The target was the aryl carrier domain-containing protein from Pseudonocardiaceae.

Target sequence: MADELTLEAVREQVAELLYEDPSELTDDEDLIDWGLDSVRIMTLVEQWRKQGVQITFADLAERPTLADWWKVIEPKLG

Starting antibody Fv, with each chain numbered sequentially: VH: EVTLKESGPALVKPTQTLTLTCTFSGFSSSTKYVRAGWIRQPPGKALEWLANILRKDKKFYNPSLKNRLTISKDTSKNQVVLTMTNMDPVDTATYYCARGTLIKISVWGQGTMVTVSS VL: DIQMTQSPSSLSASVGDRVTITCLASEDIYKVLAWYQQKPGKAPKLLIYAASTLESGVPSRFSGSGSGTDYTLTISSLQPEDFATYYCQQLFSLPWTFGGGTKVEIK

Predicted structure:
Amino acid sequence: MADELTLEAVREQVAELLYEDPSELTDDEDLIDWGLDSVRIMTLVEQWRKQGVQITFADLAERPTLADWWKVIEPKLG
Amino acid sequence: EVTLKESGPALVKPTQTLTLTCTFSGFSSSTKYVRAGWIRQPPGKALEWLANILRKDKKFYNPSLKNRLTISKDTSKNQVVLTMTNMDPVDTATYYCARGTLIKISVWGQGTMVTVSS
Amino acid sequence: DIQMTQSPSSLSASVGDRVTITCLASEDIYKVLAWYQQKPGKAPKLLIYAASTLESGVPSRFSGSGSGTDYTLTISSLQPEDFATYYCQQLFSLPWTFGGGTKVEIK
Repeated sequence: MADELTLEAVREQVAELLYEDPSELTDDEDLIDWGLDSVRIMTLVEQWRKQGVQITFADLAERPTLADWWKVIEPKLG
Repeated sequence: EVTLKESGPALVKPTQTLTLTCTFSGFSSSTKYVRAGWIRQPPGKALEWLANILRKDKKFYNPSLKNRLTISKDTSKNQVVLTMTNMDPVDTATYYCARGTLIKISVWGQGTMVTVSS
Repeated sequence: DIQMTQSPSSLSASVGDRVTITCLASEDIYKVLAWYQQKPGKAPKLLIYAASTLESGVPSRFSGSGSGTDYTLTISSLQPEDFATYYCQQLFSLPWTFGGGTKVEIK
């Protein structure tokens, strides 16, 4: 059962994983400045794949911003 | 284009505390977060990661050196500072300040050689 | 902690030779591996990241490959400026760890 994965839902999940306030994460900031690492990306990949989003570690790791992630995620929503 | 430069003493006596400073230059106005890490290399040996400091003072340390390392930053001076307590001759190394992404370290300082001897 | 085992520790080669250096990770690092070149008295220089992606400005004779635990750096035709020590690094999990290095010397 796919919940509607939105950019705001992505922001909230990322903020929660990083222990940050979602209102402080802008779309274009590099998430490494906020403590993102490869293990946390793998956690998100697993979570979103369980929701039916066919996403890989490589899709997320090179350009780790919310905006770039949404460009990859949105076309893959069912 | 960010550049990094290490500064600190070249010689430290055993048991003393080492303090190293990494100074950033070449920031754009859109890059406001000071973040970096420290890596050392004993003469003729492999590189060893020591510590990172990120936004909002998130800090990570190599567990093999726990309790000896403290990393901090002063964003007003564009500096990251590493403190290492109880220095020993085995800590003789070149110390590098470095900055990277999730998948690479793209910027290295020139390194500073620290010798620990009496 | 993820251990990186690099081989060989040293090798001798001639200009024009194909050189291959390997790194083995103690567990899967999901291609989060970088290769560095270091010349005496200098800081390491990034060559390859994400196992196979060439850093901007690095000559195309350098290439990387591998997945899982097994990774390789190849220099297809060794040049005089390539005599240096090479290191791999995993960046998948903390502590970040490096291979022991491979010193490439002129035969």

All structures and outcomes described here were computed predictions, and none was confirmed by experiment.

Against the target, the heavy I103L variant was predicted to perform better than the starting baseline. In CDR-H3, Ile103 had rested against target Glu62, whereas leucine reached Ala61 as well. Moving the side-chain branch outward probably improved the fit, although heavy Tyr33 lost its hydrogen bond to target Glu29. This variant became the baseline.

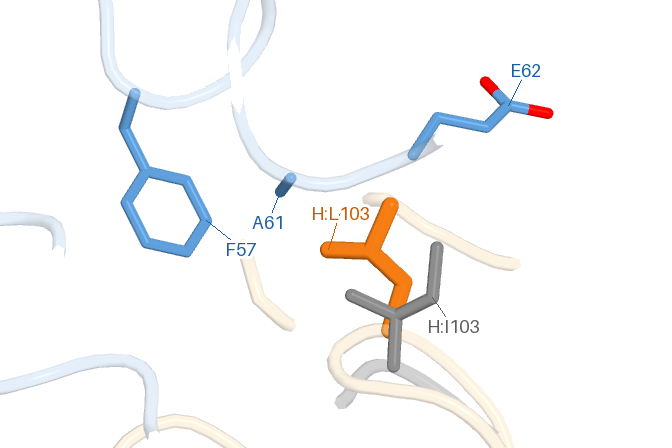
Heavy I103L is shown with the old side chain in gray, the new one in orange, and target Phe57, Ala61 and Glu62 in blue. Only one of the repeated predictions is pictured each time, with dashes for its possible hydrogen bonds; the text counts only contacts that most of the models share.

After heavy L103W and light Y49K, modelled binding moved neither up nor down relative to the baseline. Tryptophan gave up target Glu62 but met Phe57 and hydrogen-bonded to the Ala61 backbone. In the light framework, lysine lost the hydrogen bond from Tyr49 to target Glu62 and found no lasting partner. Gains and losses may have cancelled, and neither replacement was kept.

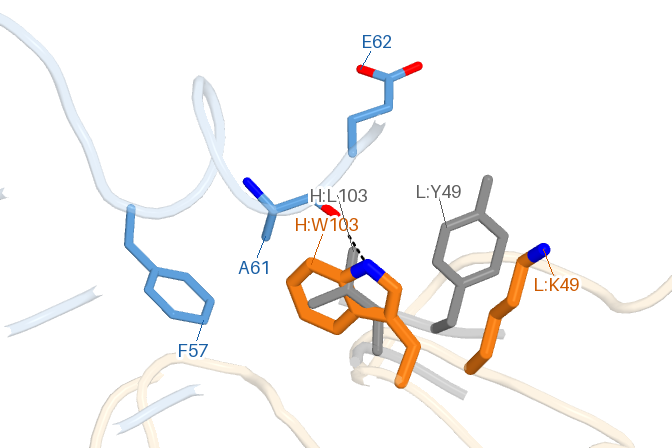
Heavy L103W and light Y49K are shown with target Phe57, Ala61 and Glu62.

Heavy T31V and R55K, when placed in the baseline, left predicted binding about where it was. Position 31 in CDR-H1 made no persistent contact in either form. In CDR-H2, lysine reproduced the arginine's salt bridge to target Glu29 and its contact with Asp33, as might be expected when charge is conserved. The baseline was unchanged.

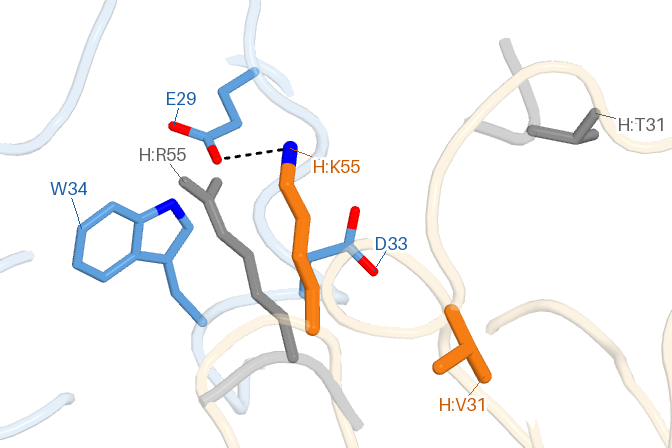
Heavy T31V and R55K are shown with target Glu29, Asp33 and Trp34.

Under light Y30H and F92M, the computed interface became neither stronger nor weaker. Histidine in CDR-L1 still lay against target Met42, and methionine in CDR-L3 covered target Ser38, Val39 and Met42 as phenylalanine had. This largely nonpolar helical patch appeared to accept different side chains of reasonable bulk. The pair was not carried forward.

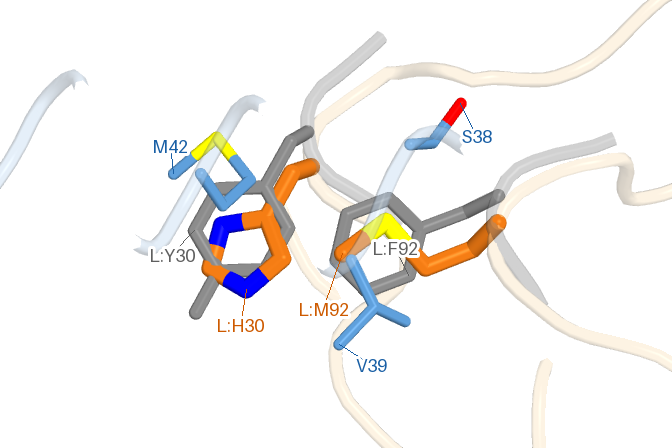
Light Y30H and F92M are shown with target Ser38, Val39 and Met42.

Compared with the baseline, the variant carrying heavy F60E and light S93R was predicted to be better. Heavy position 60 in CDR-H2 had no stable contact before or after, but in CDR-L3 the longer arginine reached target Val39, which serine had not. Heavy Arg55 also gained a backbone hydrogen bond with target Asp33, while some packing was lost elsewhere. Neither replacement could be credited alone, and both entered the baseline.

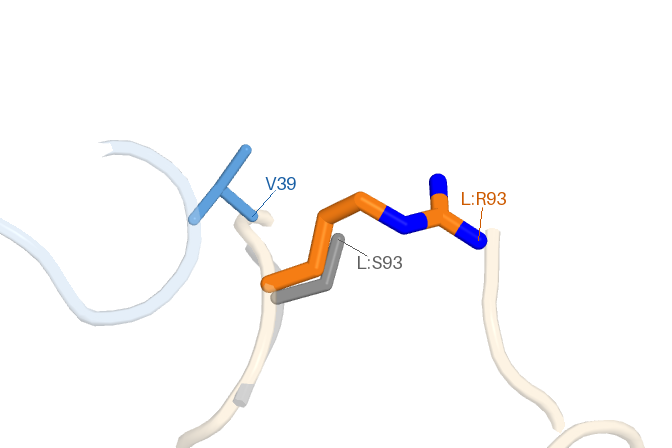
Light S93R is shown with target Val39.

The heavy K56S and G100I variant performed far worse than the baseline in the prediction. Lys56 in CDR-H2 had formed salt bridges with target Glu20 and Glu24 and leaned on Trp34, while heavy Gly100 in CDR-H3 had no regular partner. The variant could not be placed reliably on the target, so its contacts were unknown. Removing a positive charge from an acidic patch was a plausible cause, though the isoleucine could have contributed. Both were discarded.

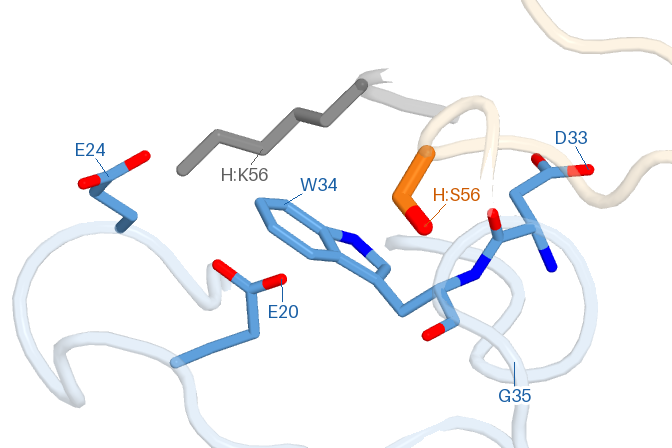
Heavy K56S, laid onto the earlier design's pose, is shown with target Glu20, Glu24 and Trp34.

According to the model, binding moved upward from the baseline after heavy G100Y and T101S. Tyrosine gave CDR-H3 a ring to set against target Ile32, which heavy Thr101 had only grazed, and the new serine made no lasting contact. Heavy Arg55 meanwhile switched its ionic pairing from target Glu29 to Glu20 and Glu24. The gain could have come from either replacement or from this wider rearrangement, and both replacements were retained.

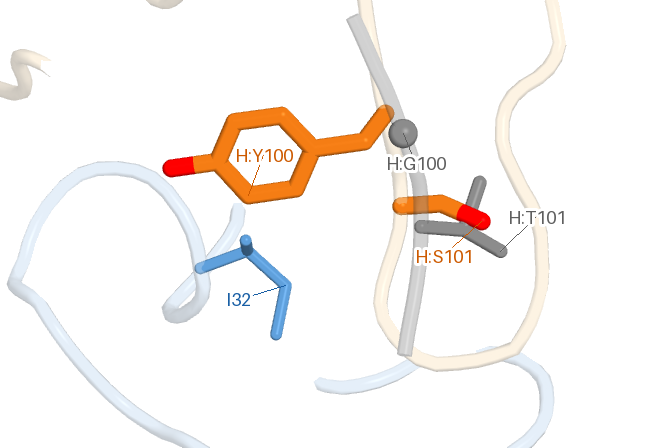
Heavy G100Y and T101S are shown with target Ile32.

Introduced into this baseline, heavy R55H shifted predicted binding favorably. Histidine kept the backbone-to-backbone hydrogen bond with target Asp33 and the packing against Asp33 and Trp34, but surrendered the salt bridges to Glu20 and Glu24. Neighboring heavy Lys56 gained contact with target Trp34. A compact ring may have suited this site because nearby heavy-chain lysines already served the acidic patch. The replacement was adopted.

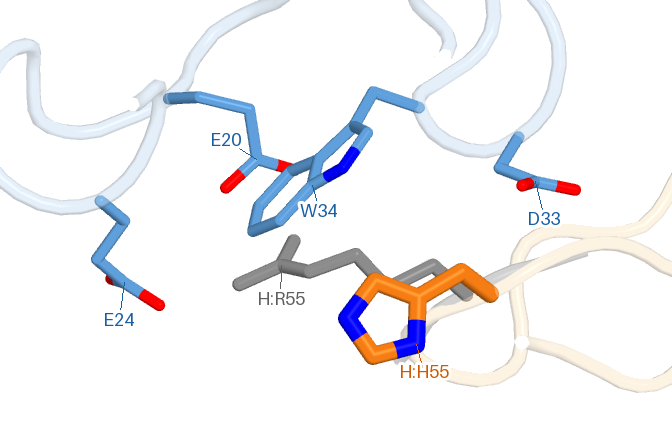
Heavy R55H is shown with target Glu20, Glu24, Asp33 and Trp34.

With light F92H, the modelled interface was about as strong as that of the baseline. Histidine preserved the contacts with target Ser38, Val39 and Met42 and added a hydrogen bond to Ser38. That bond may merely have repaid the cost of burying a more polar ring, and phenylalanine stayed.

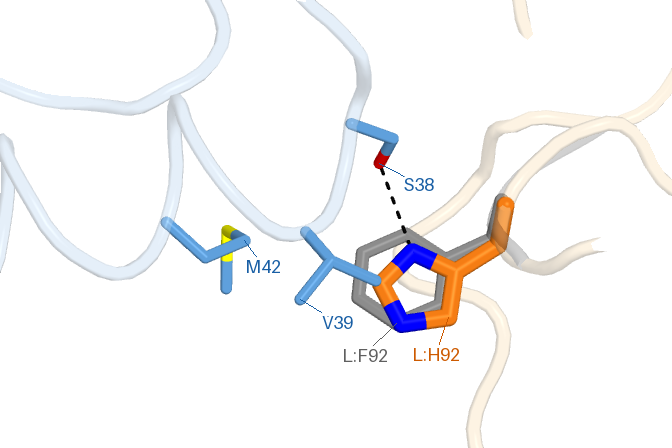
Light F92H is shown with target Ser38, Val39 and Met42.

Set against the baseline, the heavy Y100G reversion was computed to be roughly equivalent. By this stage the tyrosine only brushed target Ile32, and glycine did the same. Heavy Arg99 gained a salt bridge to target Asp33 as heavy Arg35 lost its bridge to target Asp30. The ring therefore seemed dispensable in this background, although it remained in the baseline.

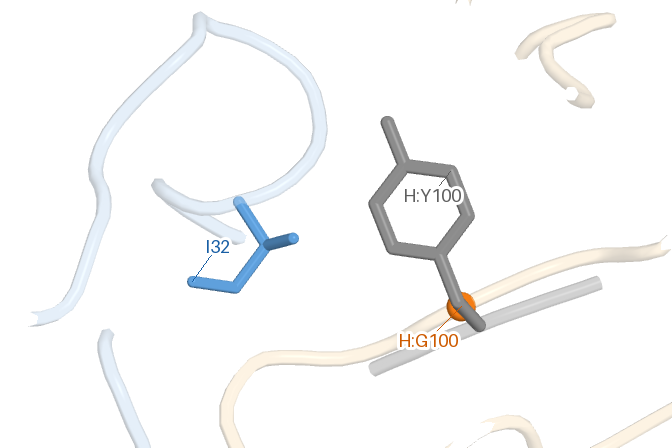
Heavy Y100G is shown with target Ile32.

The heavy R35H and K58W variant was predicted to perform far worse than the baseline. Arg35 in CDR-H1 had formed salt bridges with target Asp30 and Asp33. Heavy Lys58 in CDR-H2 had paired with target Glu20 and hydrogen-bonded to the backbones of Leu18 and Trp34. No dependable arrangement of the complex emerged for the variant, possibly because neither ring could stand in for a long, positively charged side chain. The pair was rejected.

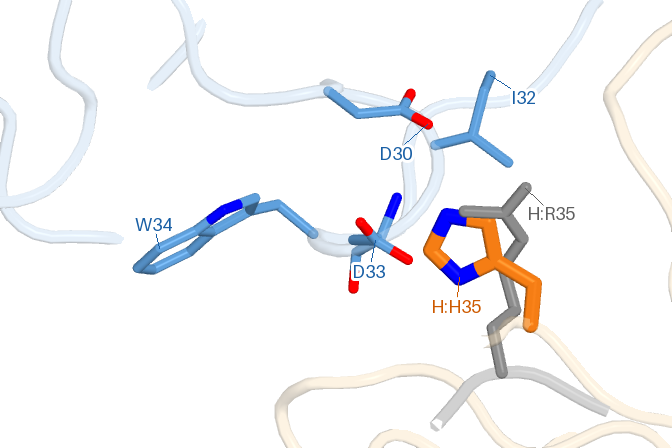
Heavy R35H, laid onto the earlier design's pose, is shown with target Asp30, Ile32, Asp33 and Trp34.

Modelled binding moved downward from the baseline after light Y30V and F92K. Valine still touched target Met42, but lysine kept only Met42 from the phenylalanine's patch, releasing Ser38 and Val39. Light Arg93 also lost target Val39. Since methionine and histidine had been tolerated at light position 92, a full charge there was a likely liability, although the smaller residue at light position 30 could not be excluded. Neither was kept.

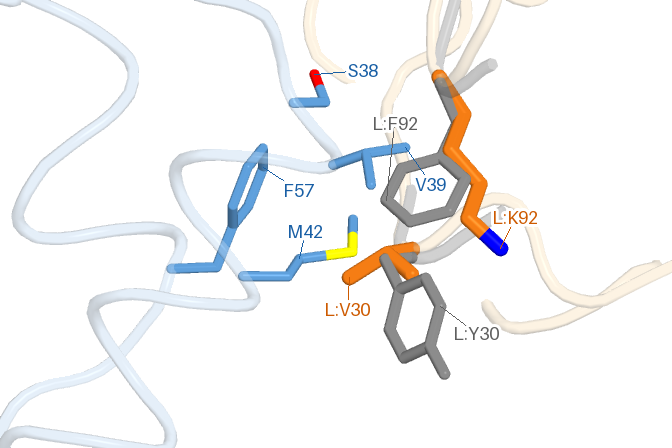
Light Y30V and F92K are shown with target Ser38, Val39, Met42 and Phe57.

Heavy R35Y, placed alone in the baseline, caused a large unfavorable shift in predicted binding. Tyrosine remained against target Asp33 but lost the salt bridges to Asp30 and Asp33 and the contact with Ile32. This single replacement suggested that the target's aspartates called for arginine's charge and reach, for which aromatic bulk was no substitute. Arginine was retained.

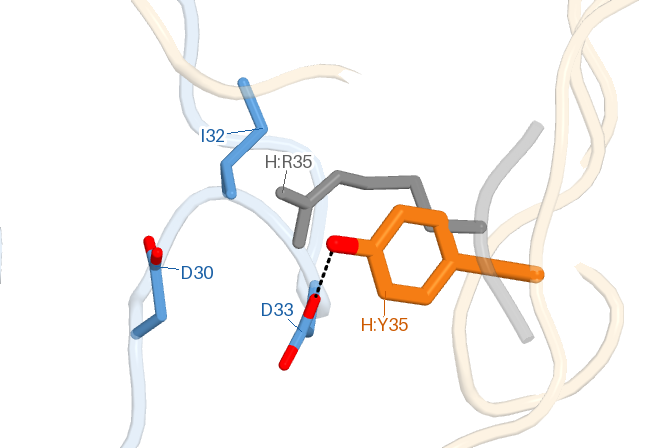
Heavy R35Y is shown with target Asp30, Ile32 and Asp33.

Under heavy L102Q, the computed interface became weaker than that of the baseline. This CDR-H3 leucine had nestled among target Ile32, Asp37, Ser38, Ile41 and Ala61. Glutamine hydrogen-bonded to the backbones of target Leu36 and Asp37, but its packing shrank to Asp37 and Ile41. The polar bonds apparently did not make up for the lost hydrophobic fit, and leucine stayed.

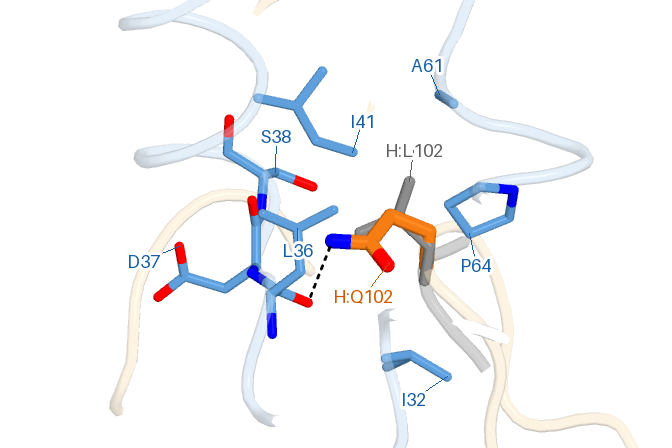
Heavy L102Q is shown with target Ile32, Leu36, Asp37, Ser38, Ile41 and Ala61.

Relative to the baseline, heavy Y33H with K58H was predicted to be far worse. In CDR-H1, His33 stayed against target Asp33 but lacked the tyrosine's hydrogen bond to Glu29. Heavy His58 offered target Glu20 a hydrogen bond in place of a salt bridge and no longer engaged Leu18 or Trp34. The shorter side chains probably could not sustain this polar network, though their separate effects were unresolved. Both were dropped.

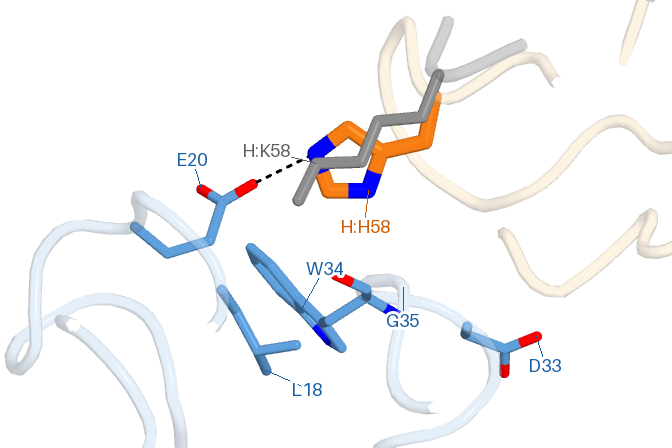
Heavy K58H is shown with target Leu18, Glu20 and Trp34.

The heavy L102G and light V32A variant performed worse than the baseline in the model. Glycine reduced the leucine's broad packing to glancing contact with target Ile32 and Ala61, while alanine in CDR-L1 still met target Phe57 as valine had. Loss of the leucine was the likelier cause, in keeping with the glutamine result, and neither replacement was adopted.

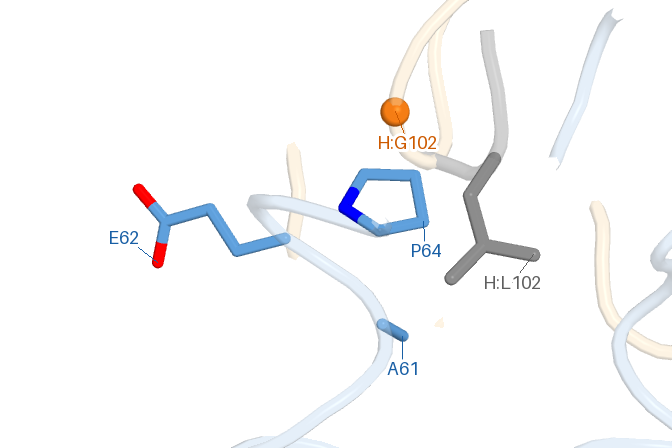
Heavy L102G, with the old binder laid onto the new pose, is shown with target Ala61, Glu62 and Pro64.

The best design overall was the baseline established by heavy R55H, which also carried heavy F60E, G100Y, T101S and I103L and light S93R. It was predicted to bind far better than the starting antibody, through a confidently modelled interface.

Final sequence: VH: EVTLKESGPALVKPTQTLTLTCTFSGFSSSTKYVRAGWIRQPPGKALEWLANILHKDKKEYNPSLKNRLTISKDTSKNQVVLTMTNMDPVDTATYYCARYSLLKISVWGQGTMVTVSS VL: DIQMTQSPSSLSASVGDRVTITCLASEDIYKVLAWYQQKPGKAPKLLIYAASTLESGVPSRFSGSGSGTDYTLTISSLQPEDFATYYCQQLFRLPWTFGGGTKVEIK

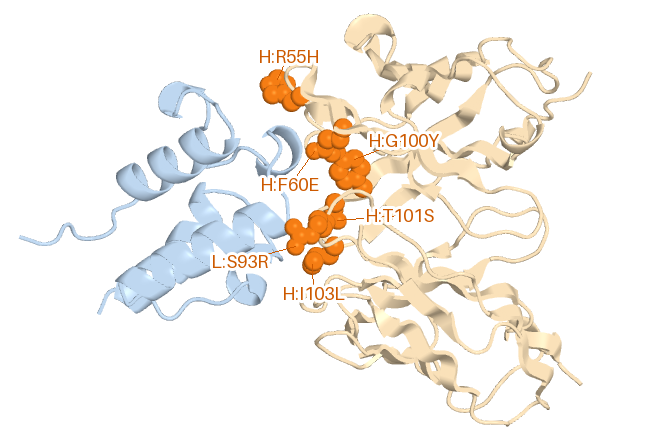
The whole final complex is shown with the target in pale blue, the binder in pale orange, and side chains that differ from the start as orange spheres.

Taken together, the predictions favored long, positively charged side chains facing the target's acidic surface. The clearest case was heavy Arg35 against target Asp30 and Asp33. Heavy Lys56, facing target Glu20 and Glu24, and heavy Lys58, facing target Glu20 and nearby backbone, also appeared important, as did heavy Tyr33 at target Glu29, although these were changed only in paired replacements. Charge was not preferred everywhere, since histidine surpassed arginine at heavy position 55, beside target Asp33 and Trp34.

On the more hydrophobic surface, the predictions favored leucine at heavy position 102, among target Ile32, Ile41 and Ala61, and leucine over isoleucine at heavy position 103. Light position 92 accepted phenylalanine, methionine or histidine over target Ser38, Val39 and Met42. They argued against exchanging heavy Arg35, Lys56 or Lys58 for short or aromatic residues, against making heavy position 102 polar or very small, and, less certainly, against lysine at light position 92.